Mutations in a minibinder against an Acetobacteraceae DUF1653 domain-containing protein

The target was a DUF1653 domain-containing protein from Acetobacteraceae.

Target sequence, possibly one domain of the protein: MSEQTSQNATNEQTEHPRPGLYRHYKGGLYTVICVGQHSETEEWLVTYRSEALGSYWVRPLSMWQQSVNGVPRFAYIGEDEQKNRGV

Starting binder sequence: MTPEQRRLARRARRLLRQLLREVERNGASSKRSRRLANEIAKIAYALRGANAGPDGAPLRIDPSEDQ

Predicted starting complex, target first:
């Protein structure tokens, strides 16, 4: 019988990207600023910054969560979550 | 592209500047940060067609550009 310690992933079942650093599948870094909801359509949209360009972008959450050729379009890094880059 | 879309884009830039200040001062979870993000989401939803492309590309907002 396998014993799974699947506690770490379930806390993030809210489907909302956490504010913080993400890696784009092409290698670029982006920071999620905030997530907003269109109250009438109930669609969520992600407001974020390109760290390379300094520009800001908004896209639907559904597109934020897409995969491209089996790779997540944006993968959470959690850079400033712990305040420590190495412990 | 349309004049109406341009007005929405200008409004989104003003709101984004306010959101960035609010997040810096009070964090992304503050009530005002969430309200500003919700307004930006409404504008981005309305401007979806302005980013013509097969992937429904993201809407760019440049907070330093007023025109």
């Amino acid at each position: 019988m396998s014993e799974q310690t699947s506690q770490n992933a379930t806390n993030e079942q809210t489907e909302h990207p956490r504010p913080g650093l993400y890696r784009h599948y092409k290698g670029g870094l982006y920071t999620v600023i905030c997530v907003g909801q269109h109250s009438e359509t109930e669609e969520w949209l992600v407001t974020y910054r390109s760290e390379a360009l300094g520009s800001y972008w908004v896209r639907p959450l559904s597109m934020w969560q897409q995969s491209v050729n089996g790779v997540p379009r944006f993968a959470y890094i959690g850079e400033d979550e712990q305040k420590n880059r190495g412990v | 592209m349309t004049p109406e879309q341009r007005r929405l884009a200008r409004r989104a830039r003003r709101l984004l500047r306010q959101l960035l200040r609010e997040v810096e001062r009070n964090g992304a979870s503050s009530k005002r940060s969430r309200r500003l993000a919700n307004e930006i989401a409404k504008i981005a939803y309305a401007l979806r067609g302005a980013n013509a492309g097969p992937d429904g590309a993201p809407l760019r907002i440049d907070p330093s550009e007023d025109q």

All structures and binding outcomes described here were predicted by computation, and none was measured in an assay.

The first variant changed lysine 42 to glutamate in the binder's second helix, where the lysine lay against target His38. The modelled interface improved, and this variant became the baseline for further mutations. Glu42 kept that contact and added hydrogen bonds to target His38 and to the side chain and backbone of Ser39, probably because a carboxylate can accept hydrogen bonds and lysine's charged amine cannot.

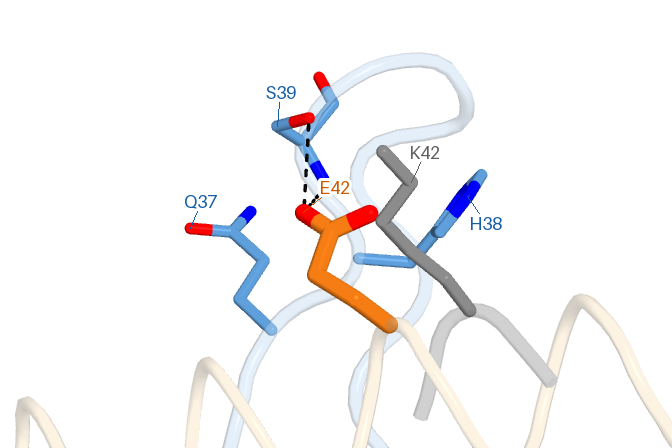
Lysine 42 (gray) to glutamate (orange), with target Gln37, His38 and Ser39 in blue. These views use one predicted model apiece and draw its polar contacts as dashes; only those that persist from model to model count as bonds in the text.

Arginine 60 to proline altered the binder's strand where it rested on target Ser55 and Trp57. The mutation was predicted to impair binding and was dropped. Pro60 only grazed the target, and the backbone hydrogen bond between binder Leu59 and target Val58 disappeared, suggesting that proline's rigid ring disturbed the strand pairing.

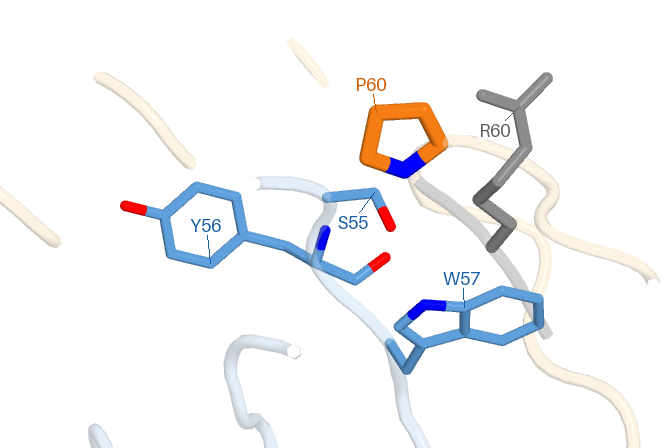
Arginine 60 to proline, with target Ser55, Tyr56 and Trp57.

Isoleucine 40 to serine replaced a second-helix residue in marginal contact with target Thr47 and Val58. The predicted loss was large, and the baseline stood. Ser40 made no stable contact, and binder Ile61 came away from target Val58. The direct contacts hardly explained so large an effect; isoleucine may have supported the binder's own hydrophobic core.

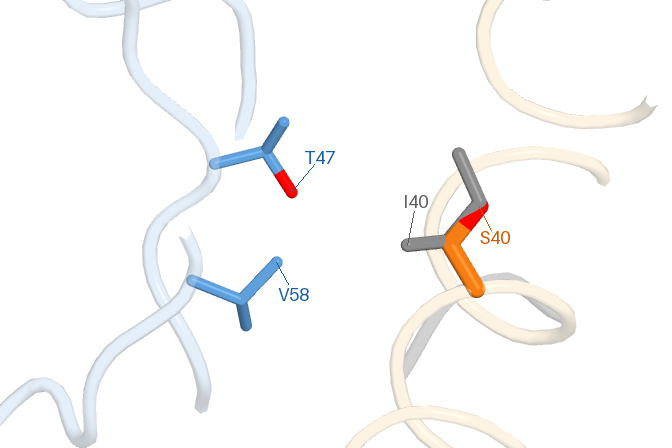
Isoleucine 40 to serine, with target Thr47 and Val58.

Proline 58 to tyrosine changed a strand residue that touched target Trp57 and Arg59. This brought a predicted gain and was kept. Tyr58 lay against target Leu45 and Pro60 and formed a backbone hydrogen bond with Val58. Binder Pro54 gained contact with target Trp57, and binder Leu59 replaced Ile61 against target Val58. Unlike proline, tyrosine has a backbone NH, which probably extended the strand pairing.

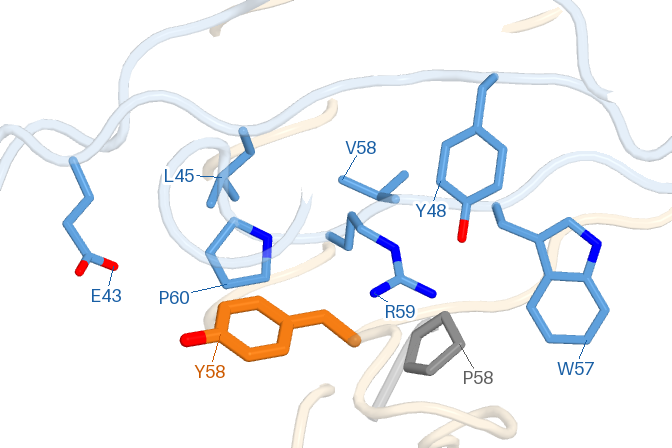
Proline 58 to tyrosine, with target Leu45, Trp57, Val58, Arg59 and Pro60.

The next variant combined tyrosine 58 to leucine, leucine 59 to tyrosine and proline 63 to valine. On the target, the tyrosine had touched Leu45 and Pro60, the leucine Val58, and the proline Tyr56. The modelled interface deteriorated, so none was retained. The backbone pairing survived, but position 58 lost target Pro60 and position 59 lost its packing against target Val58. Poorer side-chain fit was a possible cause, though no mutation was tested separately.

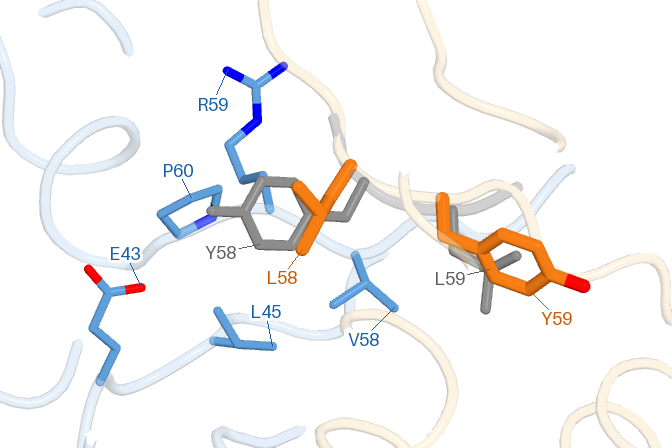
Tyrosine 58 to leucine and leucine 59 to tyrosine, with target Leu45, Val58 and Pro60.

Arginine 60 to methionine revisited the strand position beside target Trp57. Predicted binding was essentially unchanged, and arginine stayed. Met60 touched target Ser55 and Trp57, suggesting that a long, flexible side chain served here with or without a charge.

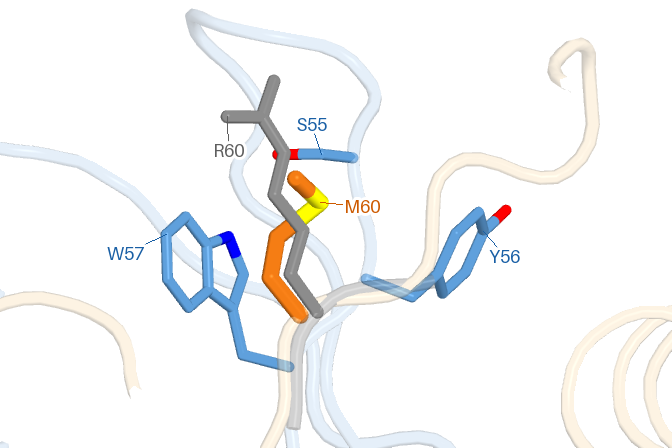
Arginine 60 to methionine, with target Ser55, Tyr56 and Trp57.

Leucine 20 to methionine, alanine 44 to isoleucine and isoleucine 61 to valine were made together, in the first helix, second helix and strand respectively. The leucine had touched target Ile33 and Tyr56, the alanine target Val58, and the isoleucine had paired with the backbone of target Tyr56. The combination was predicted to impair binding severely and was discarded. Those contacts persisted, but binder Pro54 and Leu59 lost their packing on the target. Crowding at position 44 was one possibility, although the contacts did not single out a cause.

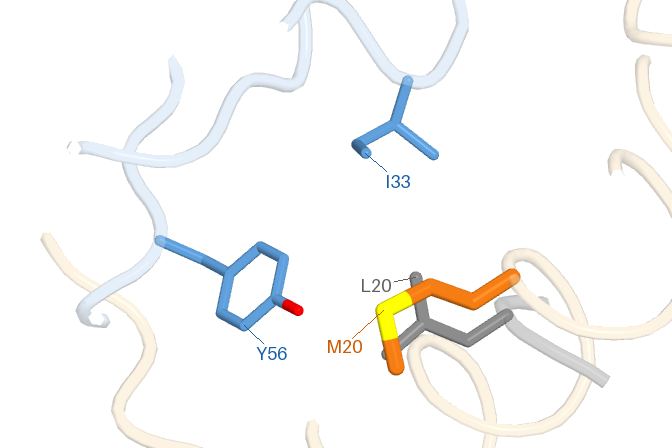
Leucine 20 to methionine, with target Ile33 and Tyr56.

Aspartate 55 to glutamate lengthened a loop residue whose backbone hydrogen-bonded to target Arg59. There was no clear predicted gain or loss, and the baseline remained. Glu55 added a hydrogen bond to target His24 and a salt bridge with target Arg73, perhaps worth little in competition with water.

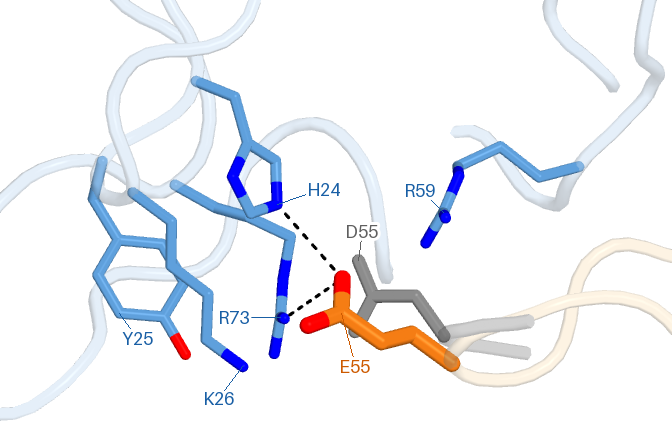
Aspartate 55 to glutamate, with target His24, Arg59 and Arg73.

Another variant joined glutamate 42 to threonine, tyrosine 45 to asparagine and leucine 59 to threonine. Their target partners had been His38 and Ser39 for the glutamate, His38 and Thr41 for the second-helix tyrosine, and Val58 for the leucine. A predicted loss followed, and the set was dropped. Asn45 hydrogen-bonded to target His38, but the bond to the side chain of target Ser39 vanished, as did packing against target Thr41 and Val58. The shorter side chains probably covered this surface less well.

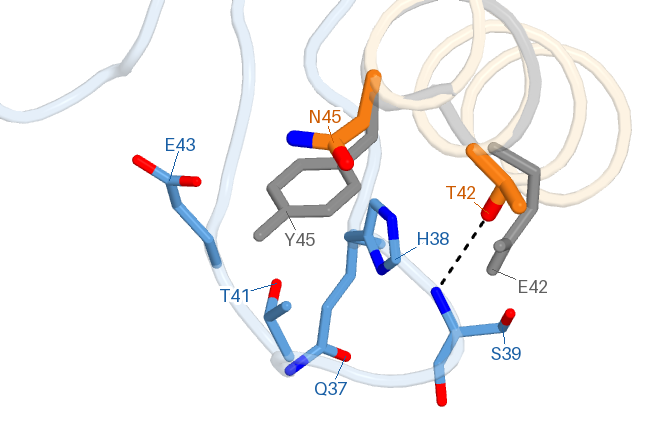
Glutamate 42 to threonine and tyrosine 45 to asparagine, with target His38, Ser39 and Thr41.

Alanine 41 to phenylalanine placed a ring where the second helix met target Gly36 and Leu45. The modelled interface deteriorated sharply, and alanine was retained. Phe41 touched target His38 and Leu45, while binder Ala28, Glu42 and Leu59 each lost an interaction. Such scattered losses suggested that the ring wedged a closely fitting helix away from the target.

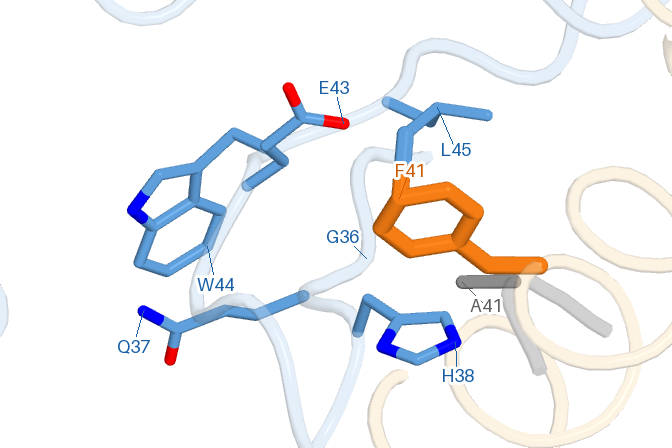
Alanine 41 to phenylalanine, with target Gly36, His38 and Leu45.

Alanine 57 to arginine, tyrosine 58 to proline and aspartate 62 to glutamate came next. The alanine and aspartate, both in loops, had only brushed the target, whereas the tyrosine engaged target Leu45, Val58 and Pro60. This variant was predicted to impair binding and was set aside. Neither new loop residue held a contact, and Pro58 lacked the backbone bond to target Val58. That fitted the earlier preference for tyrosine, although the other mutations may have contributed.

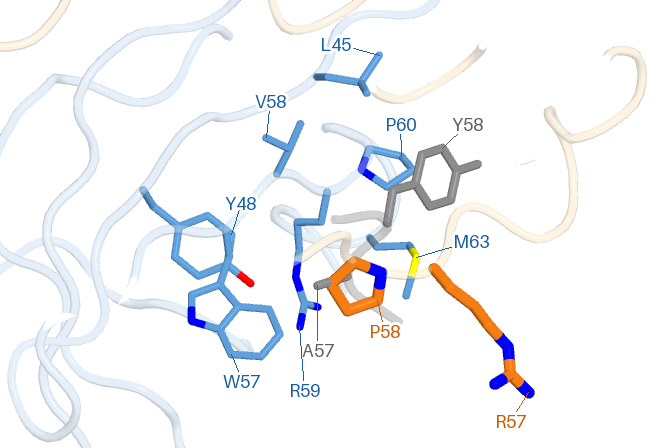
Tyrosine 58 to proline and alanine 57 to arginine, with target Leu45, Trp57, Val58 and Arg59.

Alanine 28 to tyrosine enlarged a loop residue resting on target Pro19. The modelled interface fared about the same, so the baseline stood. Tyr28 also reached target Ile33, suggesting room for a ring but little reward for one.

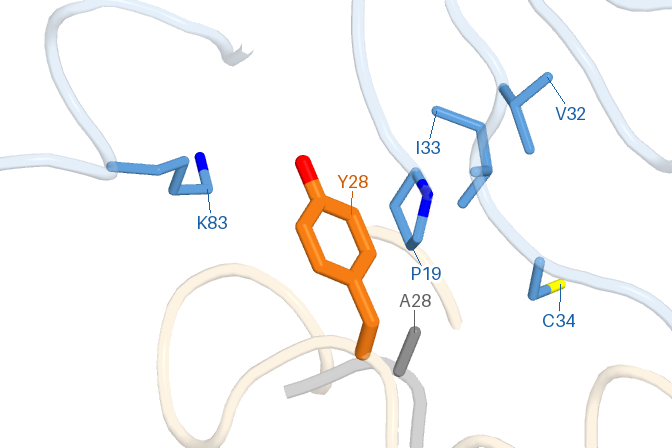
Alanine 28 to tyrosine, with target Pro19 and Ile33.

Alanine 28 to histidine, serine 33 to tyrosine and arginine 60 to methionine were then combined. The alanine had touched target Pro19, the arginine target Trp57, and the serine, in the second helix, had scarcely reached target Cys34. Together they were predicted to improve binding, and all three entered the baseline. His28 stayed on target Pro19, and Met60 touched target Ser55 and Trp57. Binder Tyr33 settled against target Cys34 and hydrogen-bonded to the backbone of target Ile33. Since Met60 alone had been neutral, Tyr33 was a plausible contributor, but its effect was not isolated.

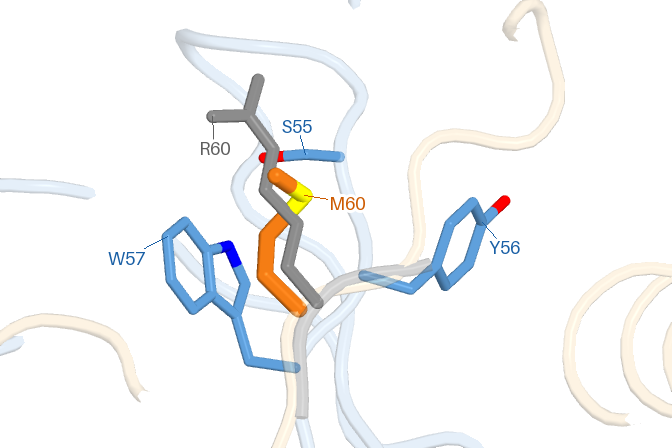
Arginine 60 to methionine, with target Ser55, Tyr56 and Trp57.

Aspartate 55 to glutamate was repeated on this baseline, where the aspartate's backbone still bonded to target Arg59. Predicted binding again held level, and the mutation was not adopted. This time Glu55 formed a salt bridge with target Arg59; its changing partners hinted at a loosely positioned side chain.

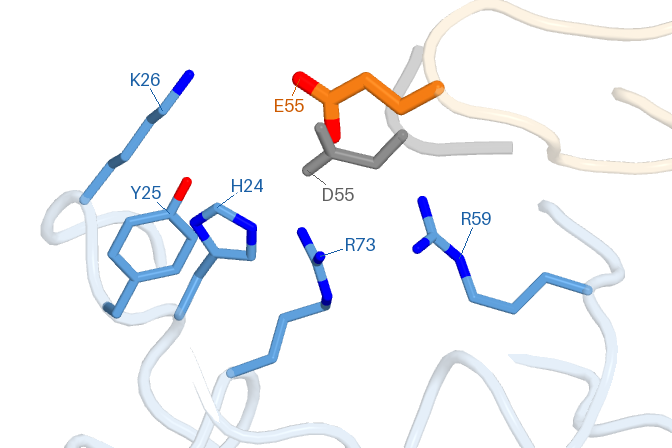
Aspartate 55 to glutamate, with target His24, Arg59 and Arg73.

Leucine 16 to phenylalanine changed a first-helix residue lying against target Tyr56. The result was a predicted loss, and leucine stayed. Phe16 additionally reached target Ile33 and Thr47, but binder Leu20 lost target Ile33 and Tyr56. Binder Tyr33 switched its hydrogen bond to the backbone of target Val35, and binder Arg34 gained contacts. The ring apparently displaced a well-fitting neighbour and shifted the helices.

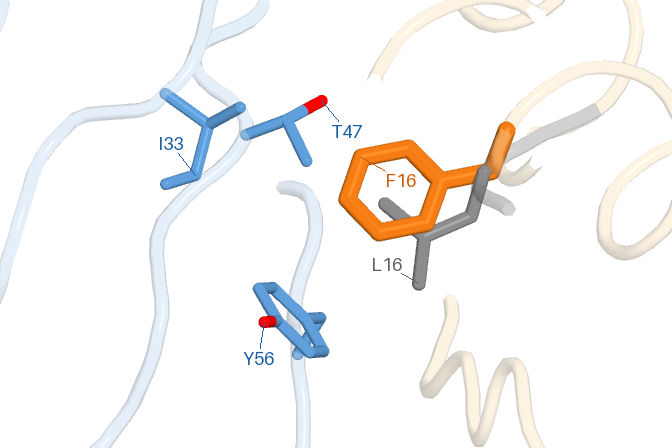
Leucine 16 to phenylalanine, with target Ile33, Thr47 and Tyr56.

Leucine 19 to glycine altered the first helix where it touched target Ile33 and Cys34. The modelled interface deteriorated greatly, and the mutation was rejected. Gly19 held no contact, and a new salt bridge between binder Asp55 and target Arg59 did not compensate. Glycine probably both left a hydrophobic patch uncovered and weakened the helix.

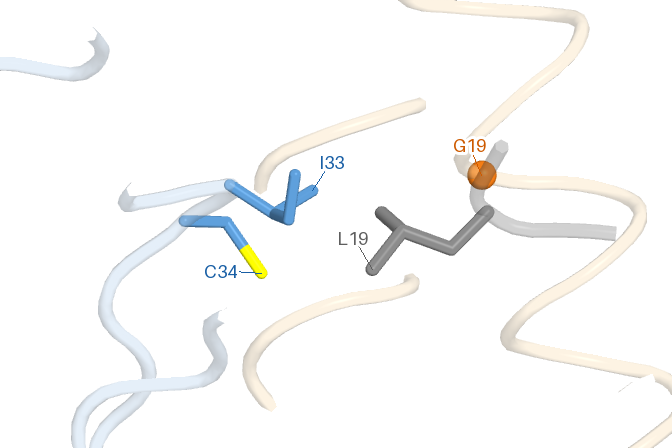
Leucine 19 to glycine, with target Ile33 and Cys34.

Tyrosine 33 to serine, tyrosine 45 to glutamate and glycine 53 to isoleucine were tried together. Binder Tyr33 had engaged target Ile33 and Cys34, binder Tyr45 had touched target His38 and Thr41, and the loop glycine had skimmed target Trp57. The trio was predicted to impair binding and was not kept. Ile53 rested on target Trp57 and binder His28 picked up target Ile33, but Ser33 made little contact and Glu45 sat near target Glu43. Lost aromatic packing and repulsion between the acids may both have mattered.

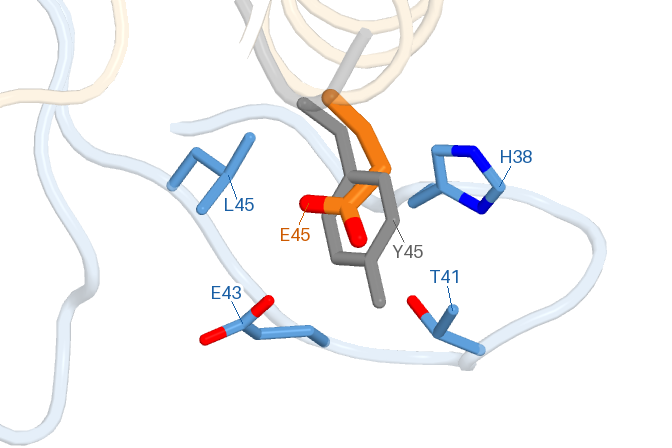
Tyrosine 45 to glutamate, with target His38, Thr41 and Glu43.

The best design overall carried alanine 28 to histidine, serine 33 to tyrosine, lysine 42 to glutamate, proline 58 to tyrosine and arginine 60 to methionine. It showed a large predicted gain over the start, and its interface was modelled with confidence.

Final binder sequence: MTPEQRRLARRARRLLRQLLREVERNGHSSKRYRRLANEIAEIAYALRGANAGPDGAYLMIDPSEDQ

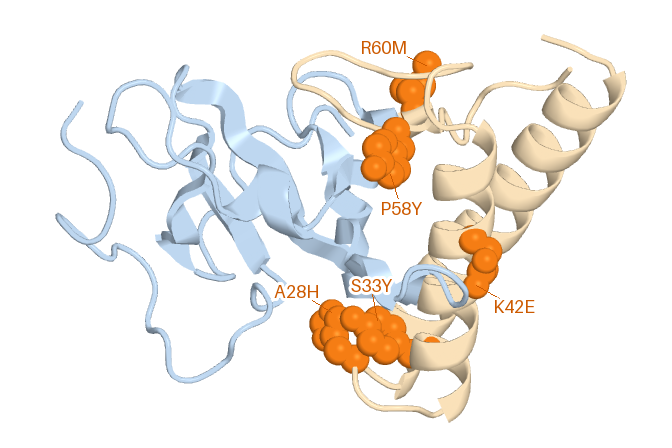
The final complex, with the target pale blue, the binder pale orange and side chains that differ from the start as orange spheres.

The predictions favored a binder whose strand paired, through positions 58, 59 and 61, with the backbone of target Val58 and Tyr56, with binder Tyr58 covering target Leu45 and Pro60. They favored leucines at binder positions 16, 19 and 20 over the hydrophobic patch of target Ile33, Cys34 and Tyr56. In the second helix, they preferred hydrophobic Ile40, small Ala41 and a hydrogen-bond acceptor, Glu42, facing target His38 and Ser39. Support for Leu20, Tyr33, Ala44, Tyr45 and Leu59 in the binder came only from combined mutations. The changes to avoid were proline at 58 or 60, phenylalanine at 16 or 41, loss of the hydrophobic side chain at 19 or 40, and possibly an acid at 45 beside target Glu43.